Mutating a minibinder against a bacterial PadR regulator

The site on the target, a bacterial transcription regulator with a PadR N-terminal domain, posed a mixed chemical problem. Tyrosine rings and a proline-rich loop lay among hydroxyl groups and charged side chains, so a binder had to cover nonpolar surface without stranding polar groups.

Target sequence: MRTWVTQLRKGLVEFCVLKVLSRGESYGYQIVQSLRVLEELTVTESTVYAVLTRLGKDGCLQVRAAPSPDGPPRRYFSLTALGRRRLTEMNAYWNDLVAAIDLLGDREMGNGK

Starting 90-residue minibinder: GGDYKIDEDGRAYYPADYLISVKIIDASDKDVKILEINYRGKTYTAILYKDGEFKILDSEKLSDDSKDYVFWTLVSKLEEFMESFEEDEQ

The predicted pose of the binder on its target:
Amino acid sequence: MRTWVTQLRKGLVEFCVLKVLSRGESYGYQIVQSLRVLEELTVTESTVYAVLTRLGKDGCLQVRAAPSPDGPPRRYFSLTALGRRRLTEMNAYWNDLVAAIDLLGDREMGNGK
Amino acid sequence: GGDYKIDEDGRAYYPADYLISVKIIDASDKDVKILEINYRGKTYTAILYKDGEFKILDSEKLSDDSKDYVFWTLVSKLEEFMESFEEDEQ
């Protein structure tokens, strides 16, 4: 399943995961639940866990193990300083990209001023 | 035995005798593989796609903690399972 929407969503999930973690630590499935409120993204579990693995390898995440009542210890993730910097850079790029795309598709915006 | 281990990078893996196993049960399709998950006496099915995505069927029957553990188990085995797609291209 490779449509324009599917490809866009994969690129956005990392951004969204960083945003969730900027609010406090979370564990994998809790992050999945947090992102499901964005029904338009139709985020899959595998995508979230793959993103967490990649972010961890990149040095963007701290991990804390804690007991779980129903299984092995949970891995709680939080952002490192590098992870917060990455989020800040992604926010800036996202805002610039959205503005540039809006301008490209709406050459008439100048007329309203 | 039944101990759960977390390495220094926060990656989880489980001892061989912990009550979970995952294996490929149908590799005949070149674009998808069917996985069987046995966890705490119950059997679940997952679909693994060539791009590394997976989906667990009936995952709603798992508790949140069980889902988290099962998903990490699948992720820990992804490199191994993805090798089956490379064999299809040879």

All structures were computed, and every binding outcome was inferred from them rather than measured. Each trial mutated the best design so far, called the template. Residues belong to the binder unless labelled as the target's.

1. Entry for the W to N variant at position 72. Predicted verdict: greatly impaired binder. From the binder's helix, the tryptophan had lain against target Y49, L52, R75 and F77, whereas asparagine reached only target Y49. The lost nonpolar coverage probably mattered in this sequence, and the starting design remained the template.

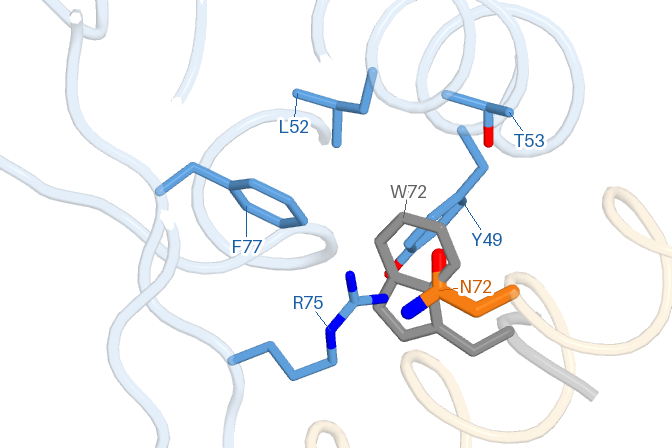
W to N at position 72, with the old side chain gray, the new one orange, and target Y49, L52, T53, R75 and F77 blue. In every panel, a dashed line is a polar contact in that particular model; the description keeps to bonds found in a majority of the models.

2. Logged A to I at position 12, Y to K at 13, S to D at 66 and F to M at 71. Predicted affinity: improved. On a strand, the larger I12 reached target A65 and R75, while position 13 still had no steady partner. In the helix, D66 lost serine's hydrogen bond to target D70, and M71 exchanged target Y29 for S46, keeping target E45 and Y49. Elsewhere, Y4 and I6 gained packing and D68 lost a hydrogen bond. Added nonpolar contact may have helped, but no mutation was isolated. All four entered the template.

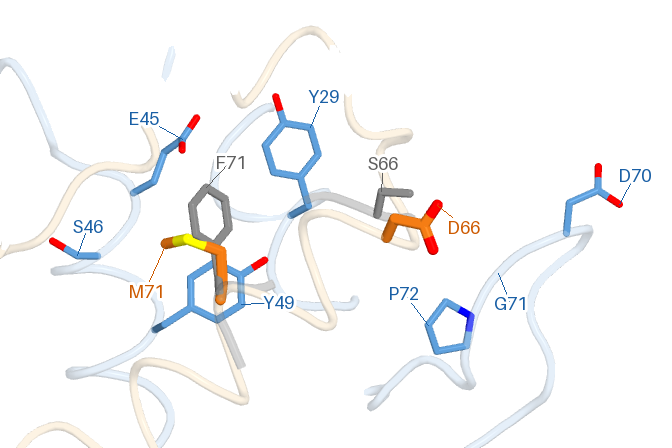
F to M at position 71 and S to D at 66, with target Y29, E45, S46, Y49 and D70.

3. With E changed to K at position 53, the binder was predicted to bind about as strongly. This strand glutamate had hydrogen-bonded to target T44 and T47, which lysine only grazed. Those bonds perhaps offered little advantage over bonds to water. The template was kept.

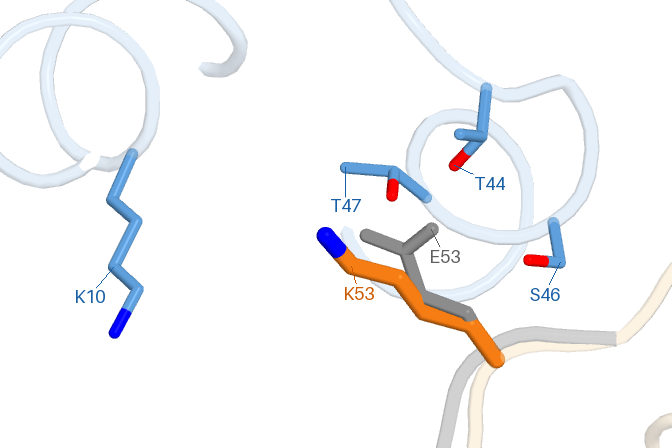
E to K at position 53, with target T44, S46 and T47.

4. What M to K at position 71 did, basically, was sharply reduce predicted binding. Methionine had rested on target E45, S46 and Y49. Burying a charge there was plausibly costly, but the variant could not be placed reliably, so its contacts were unknown. It was dropped.

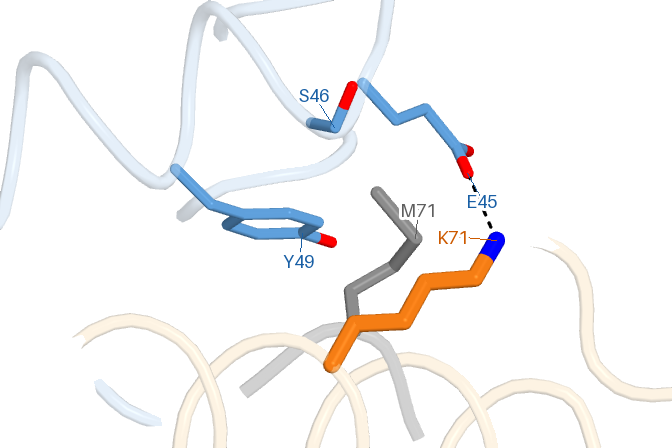
M to K at position 71, with target E45, S46 and Y49.

5. Entry for Y to E at position 18. Predicted verdict: impaired binder. The loop tyrosine had covered target G71 and P72 and hydrogen-bonded to that glycine's backbone. Glutamate held no lasting contact, and Y4 and I6 also lost their packing. An aromatic ring probably suited the proline surface better than a carboxylate, and Y18 stayed.

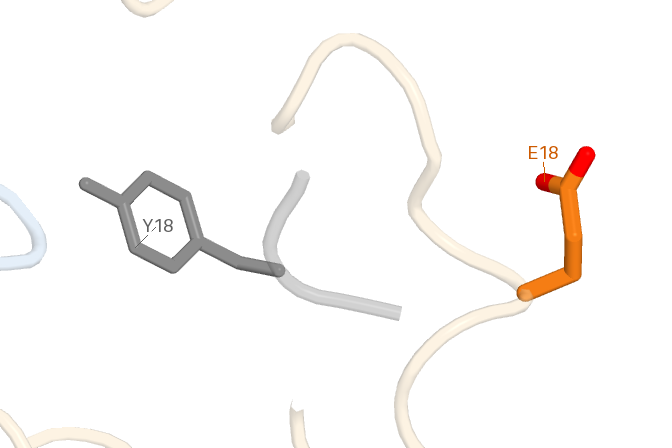
Y to E at position 18, with the old binder laid onto the new pose.

6. Logged I to V at position 12, D to N at 51, D to E at 66 and K to R at 67. Predicted affinity: roughly maintained. In the helix, R67 added a hydrogen bond to target Y29 and a salt bridge to target E45, while E66 remained peripheral. However, loop position 51 lost its salt bridge to target K10, and positions 6 and 12 lost their packing. Gains and losses may have cancelled, and the template stood.

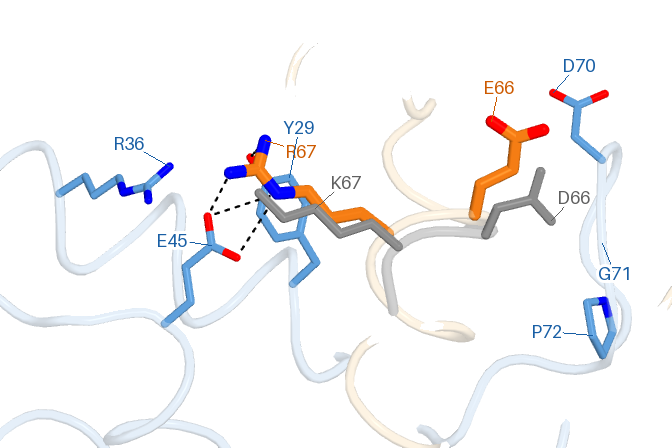
K to R at position 67 and D to E at 66, with target Y29, R36, E45 and D70.

7. With D changed to E at position 66 alone, the binder was expected to hold about as well. Both acids merely brushed the target loop around P72, so the extra length apparently had little to act on. D66 was retained.

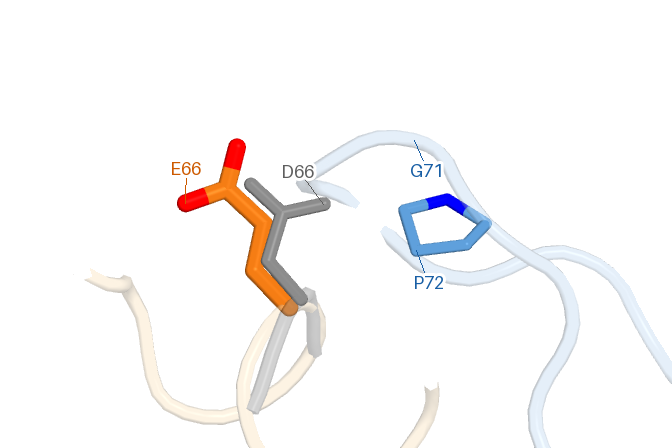
D to E at position 66, with target G71 and P72.

8. What E to Q at position 53 did was leave predicted binding much as it was. The amide kept the hydrogen bond to target T44 but not the one to target T47, again suggesting that a negative charge was dispensable here. The template did not change.

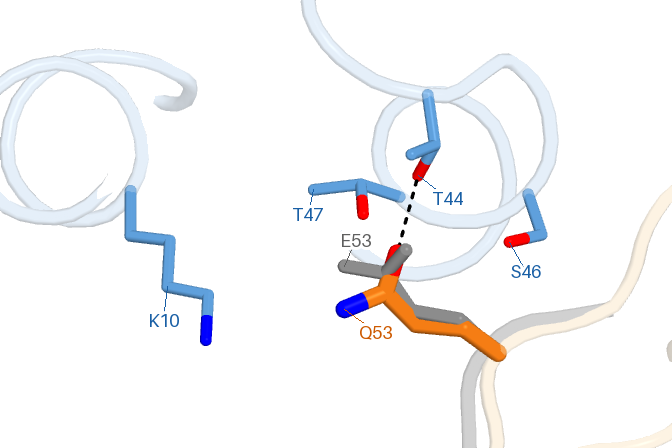
E to Q at position 53, with target T44, S46 and T47.

9. Entry for I to V at position 12 with E to K at 53. Predicted verdict: roughly equivalent binder. Lysine again gave up the hydrogen bonds, but this time valine preserved the packing against target A65 and R75. The smaller branched side chain seemed adequate, though neither mutation was adopted.

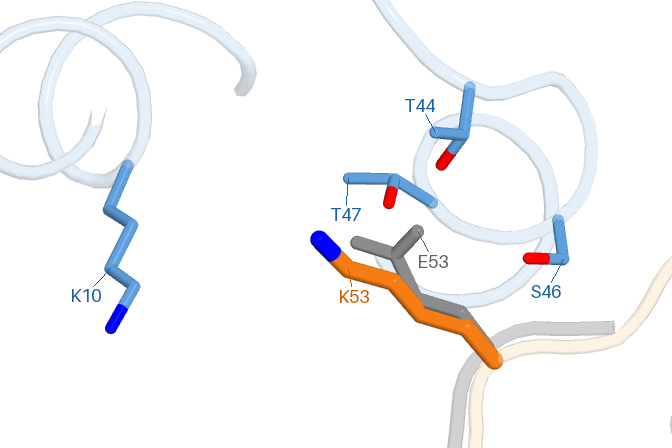
E to K at position 53, with target K10, T44, S46 and T47.

10. Logged D to W at position 65. Predicted affinity: worsened. The helix aspartate had formed a hydrogen bond with target S68 and a salt bridge with target R74. Tryptophan leaned on both and bonded to the arginine through backbone, which probably did not repay the lost charge pair. D65 stayed.

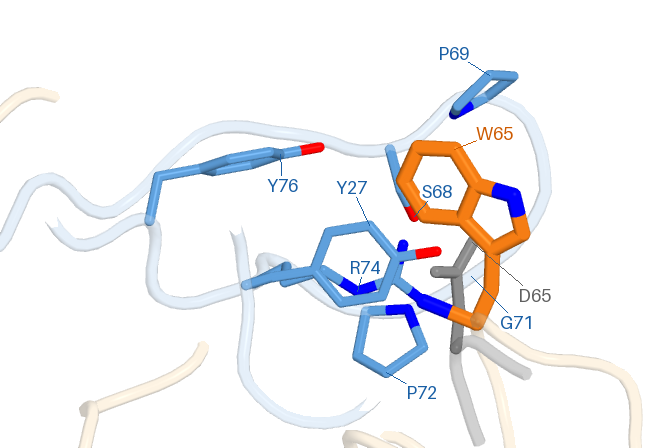
D to W at position 65, with target S68, P72 and R74.

11. With V changed to A at position 75, the binder was predicted to bind more strongly. Both helix residues touched target Y49, but with alanine, I12 reached target P73, W72 reached target T53 and D64 hydrogen-bonded to target Y29, although K67 left that ring. The smaller side chain may have let the helix settle more snugly. This variant became the template.

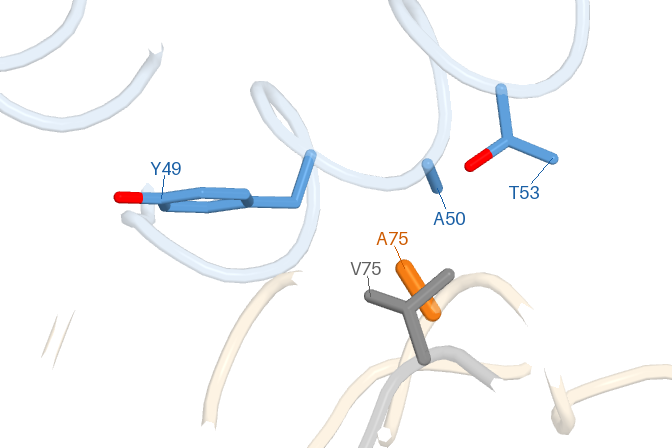
V to A at position 75, with target Y49, A50 and T53.

12. Together, I to L at position 6, E to N at 53, D to I at 65 and A to K at 75 greatly reduced predicted binding. The binder shifted, and strand position 6 lost target V63, R64 and A65. I65 could touch target R74 but not pair with its charge, and K75 met target A50 instead of Y49. N53 preserved the hydrogen bonds, making the other mutations likelier causes, though none was isolated. All were discarded.

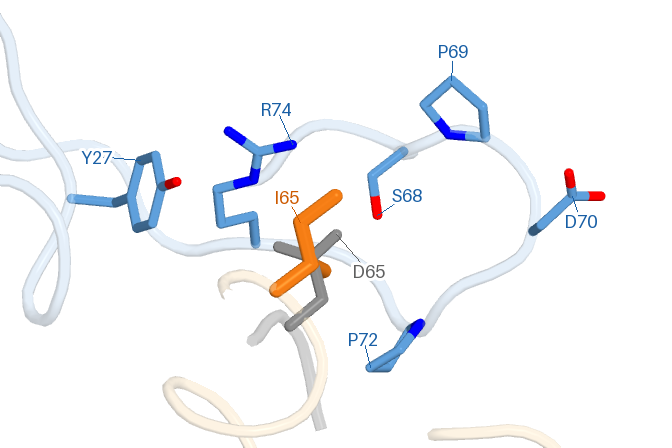
D to I at position 65, with target S68, P72 and R74.

13. Entry for E to M at position 53 with L to E at 78. Predicted verdict: impaired binder. Methionine replaced hydrogen bonds with packing against target S46 and T47, while helix position 78 skimmed target A50 either way. The contacts that D64 and W72 had gained in trial 11 disappeared. Since lysine had been tolerated at 53, lost bonds there seemed an incomplete explanation. Neither mutation was kept.

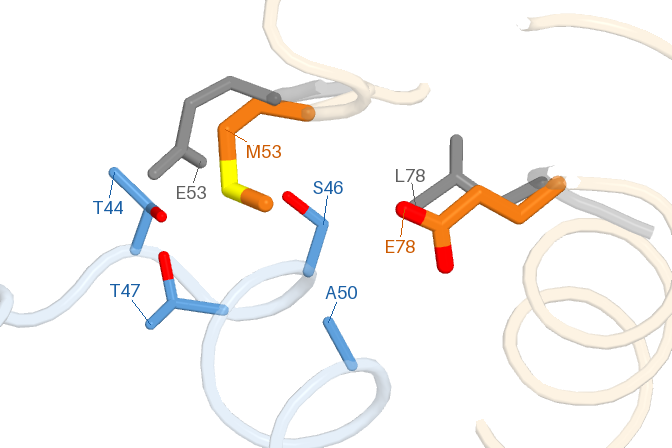
E to M at position 53 and L to E at 78, with target T44, S46, T47 and A50.

14. Logged K to E at position 55. Predicted affinity: essentially maintained. Neither side chain engaged the target steadily from this strand position, which probably explained why the charge reversal mattered little. K55 remained.

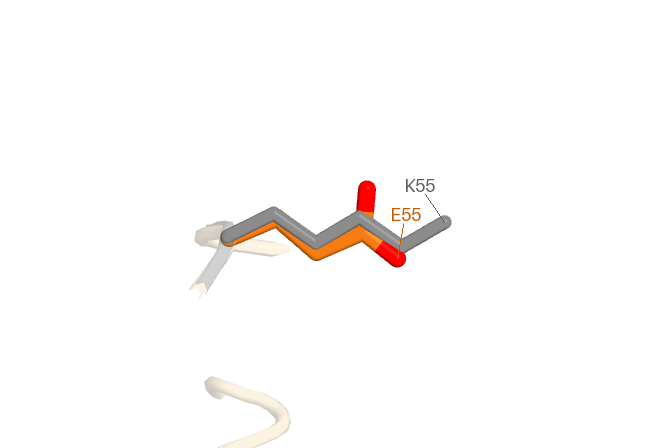
K to E at position 55, with no target residue near enough to draw.

15. With Y changed to K at position 14 and M to F at 71, the binder was predicted to bind less strongly. Loop position 14 kept target P73 but lost target P72. Phenylalanine returned from target S46 to Y29, while K67 lost a salt bridge to target E45 and D68 its packing against target Y49. Either reduced proline coverage or a disturbed helix face could have been responsible. The template stood.

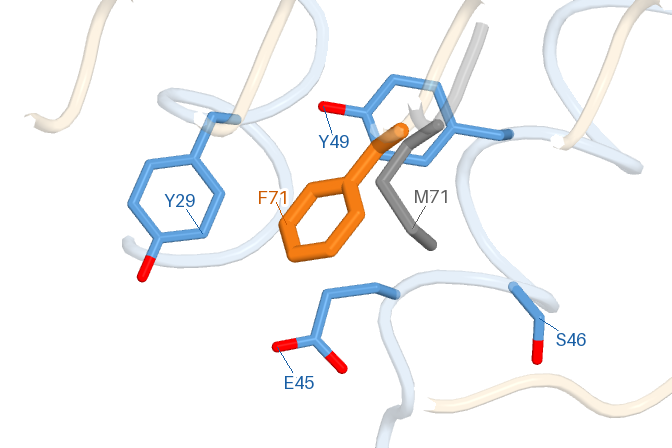
M to F at position 71, with target Y29, E45, S46 and Y49.

16. What F to R at position 54 and D to N at 66 did was cut predicted binding severely. F54 had lain against target S46 and made a backbone hydrogen bond to it, whereas D66 was marginal. Replacing the strand's ring with a charge was the likelier cause, but no dependable model of the complex emerged to show it. Both were dropped.

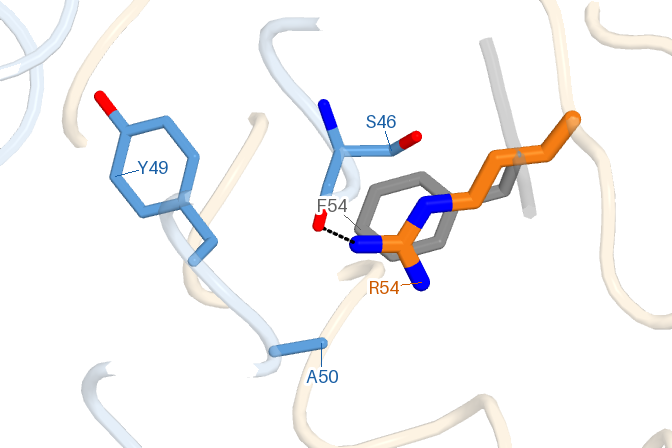
F to R at position 54, with target S46, Y49 and A50.

17. Entry for D to E at position 3 with W to N at 72. Predicted verdict: improved binder. Loop position 3 had no stable contact before or after. N72 kept target Y49 and R75 but gave up target L52, T53 and F77, and I6 lost its packing. These contacts did not explain the gain. The contrast with trial 1 suggested dependence on the surrounding sequence, which now included E3 and the nearby M71 and A75. Both mutations entered the template.

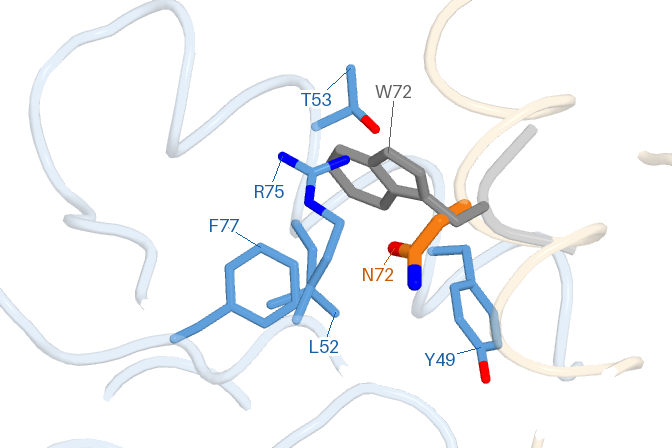
W to N at position 72, with target Y49, L52, T53, R75 and F77.

18. Logged G to M at position 10 and K to Q at 77. Predicted affinity: much worsened. M10 reached target V63, while helix position 77 stayed out of steady contact. Meanwhile Y4 came off target P67, F54 lost its packing against target S46, and E53 lost its bond to target T47. Replacing glycine may have strained its strand, though the mutations were not separated. Neither was kept.

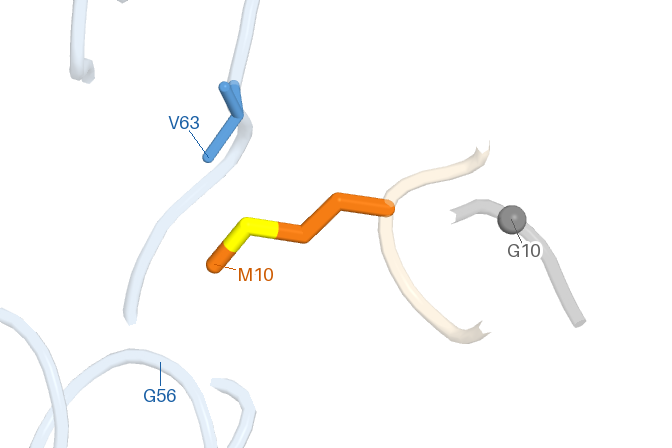
G to M at position 10, with target G56 and V63 and the old binder laid onto the new pose.

The best design came from trial 17 and was predicted to bind far better than the start. It carried D to E at position 3, A to I at 12, Y to K at 13, S to D at 66, F to M at 71, W to N at 72 and V to A at 75.

Final sequence: GGEYKIDEDGRIKYPADYLISVKIIDASDKDVKILEINYRGKTYTAILYKDGEFKILDSEKLSDDDKDYVMNTLASKLEEFMESFEEDEQ

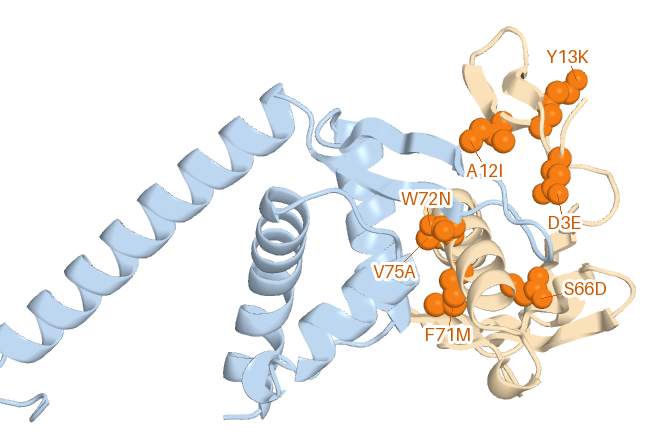
The final complex, with the target pale blue, the binder pale orange and side chains that differ from the start as orange spheres.

The predictions favored a helix seated against target Y29 and Y49, with a small residue at 75 and, less certainly, flexible methionine at 71. Polar contacts surrounded this patch: D65 paired with target R74, K67 with target E45, and E79 with target K57. D64 and D68, never mutated, hydrogen-bonded to target Y29, and D68 also to target G28 and Y49. Beyond the helix, the favored design placed tyrosines 4, 14 and 18 against the target's prolines, a branched nonpolar residue at 12 against target A65, and F54 beside target S46.

Position 53 accepted polar alternatives, 55 a reversed charge and 66 either acid, while the preference at 72 depended on context. The predictions argued against lysine at 71, glutamate at 18 and a bulky hydrophobe in place of the acid at 65. On the weaker evidence of combined mutations, they also disfavored arginine at 54, lysine at 14 or 75, and methionine in place of glycine at 10.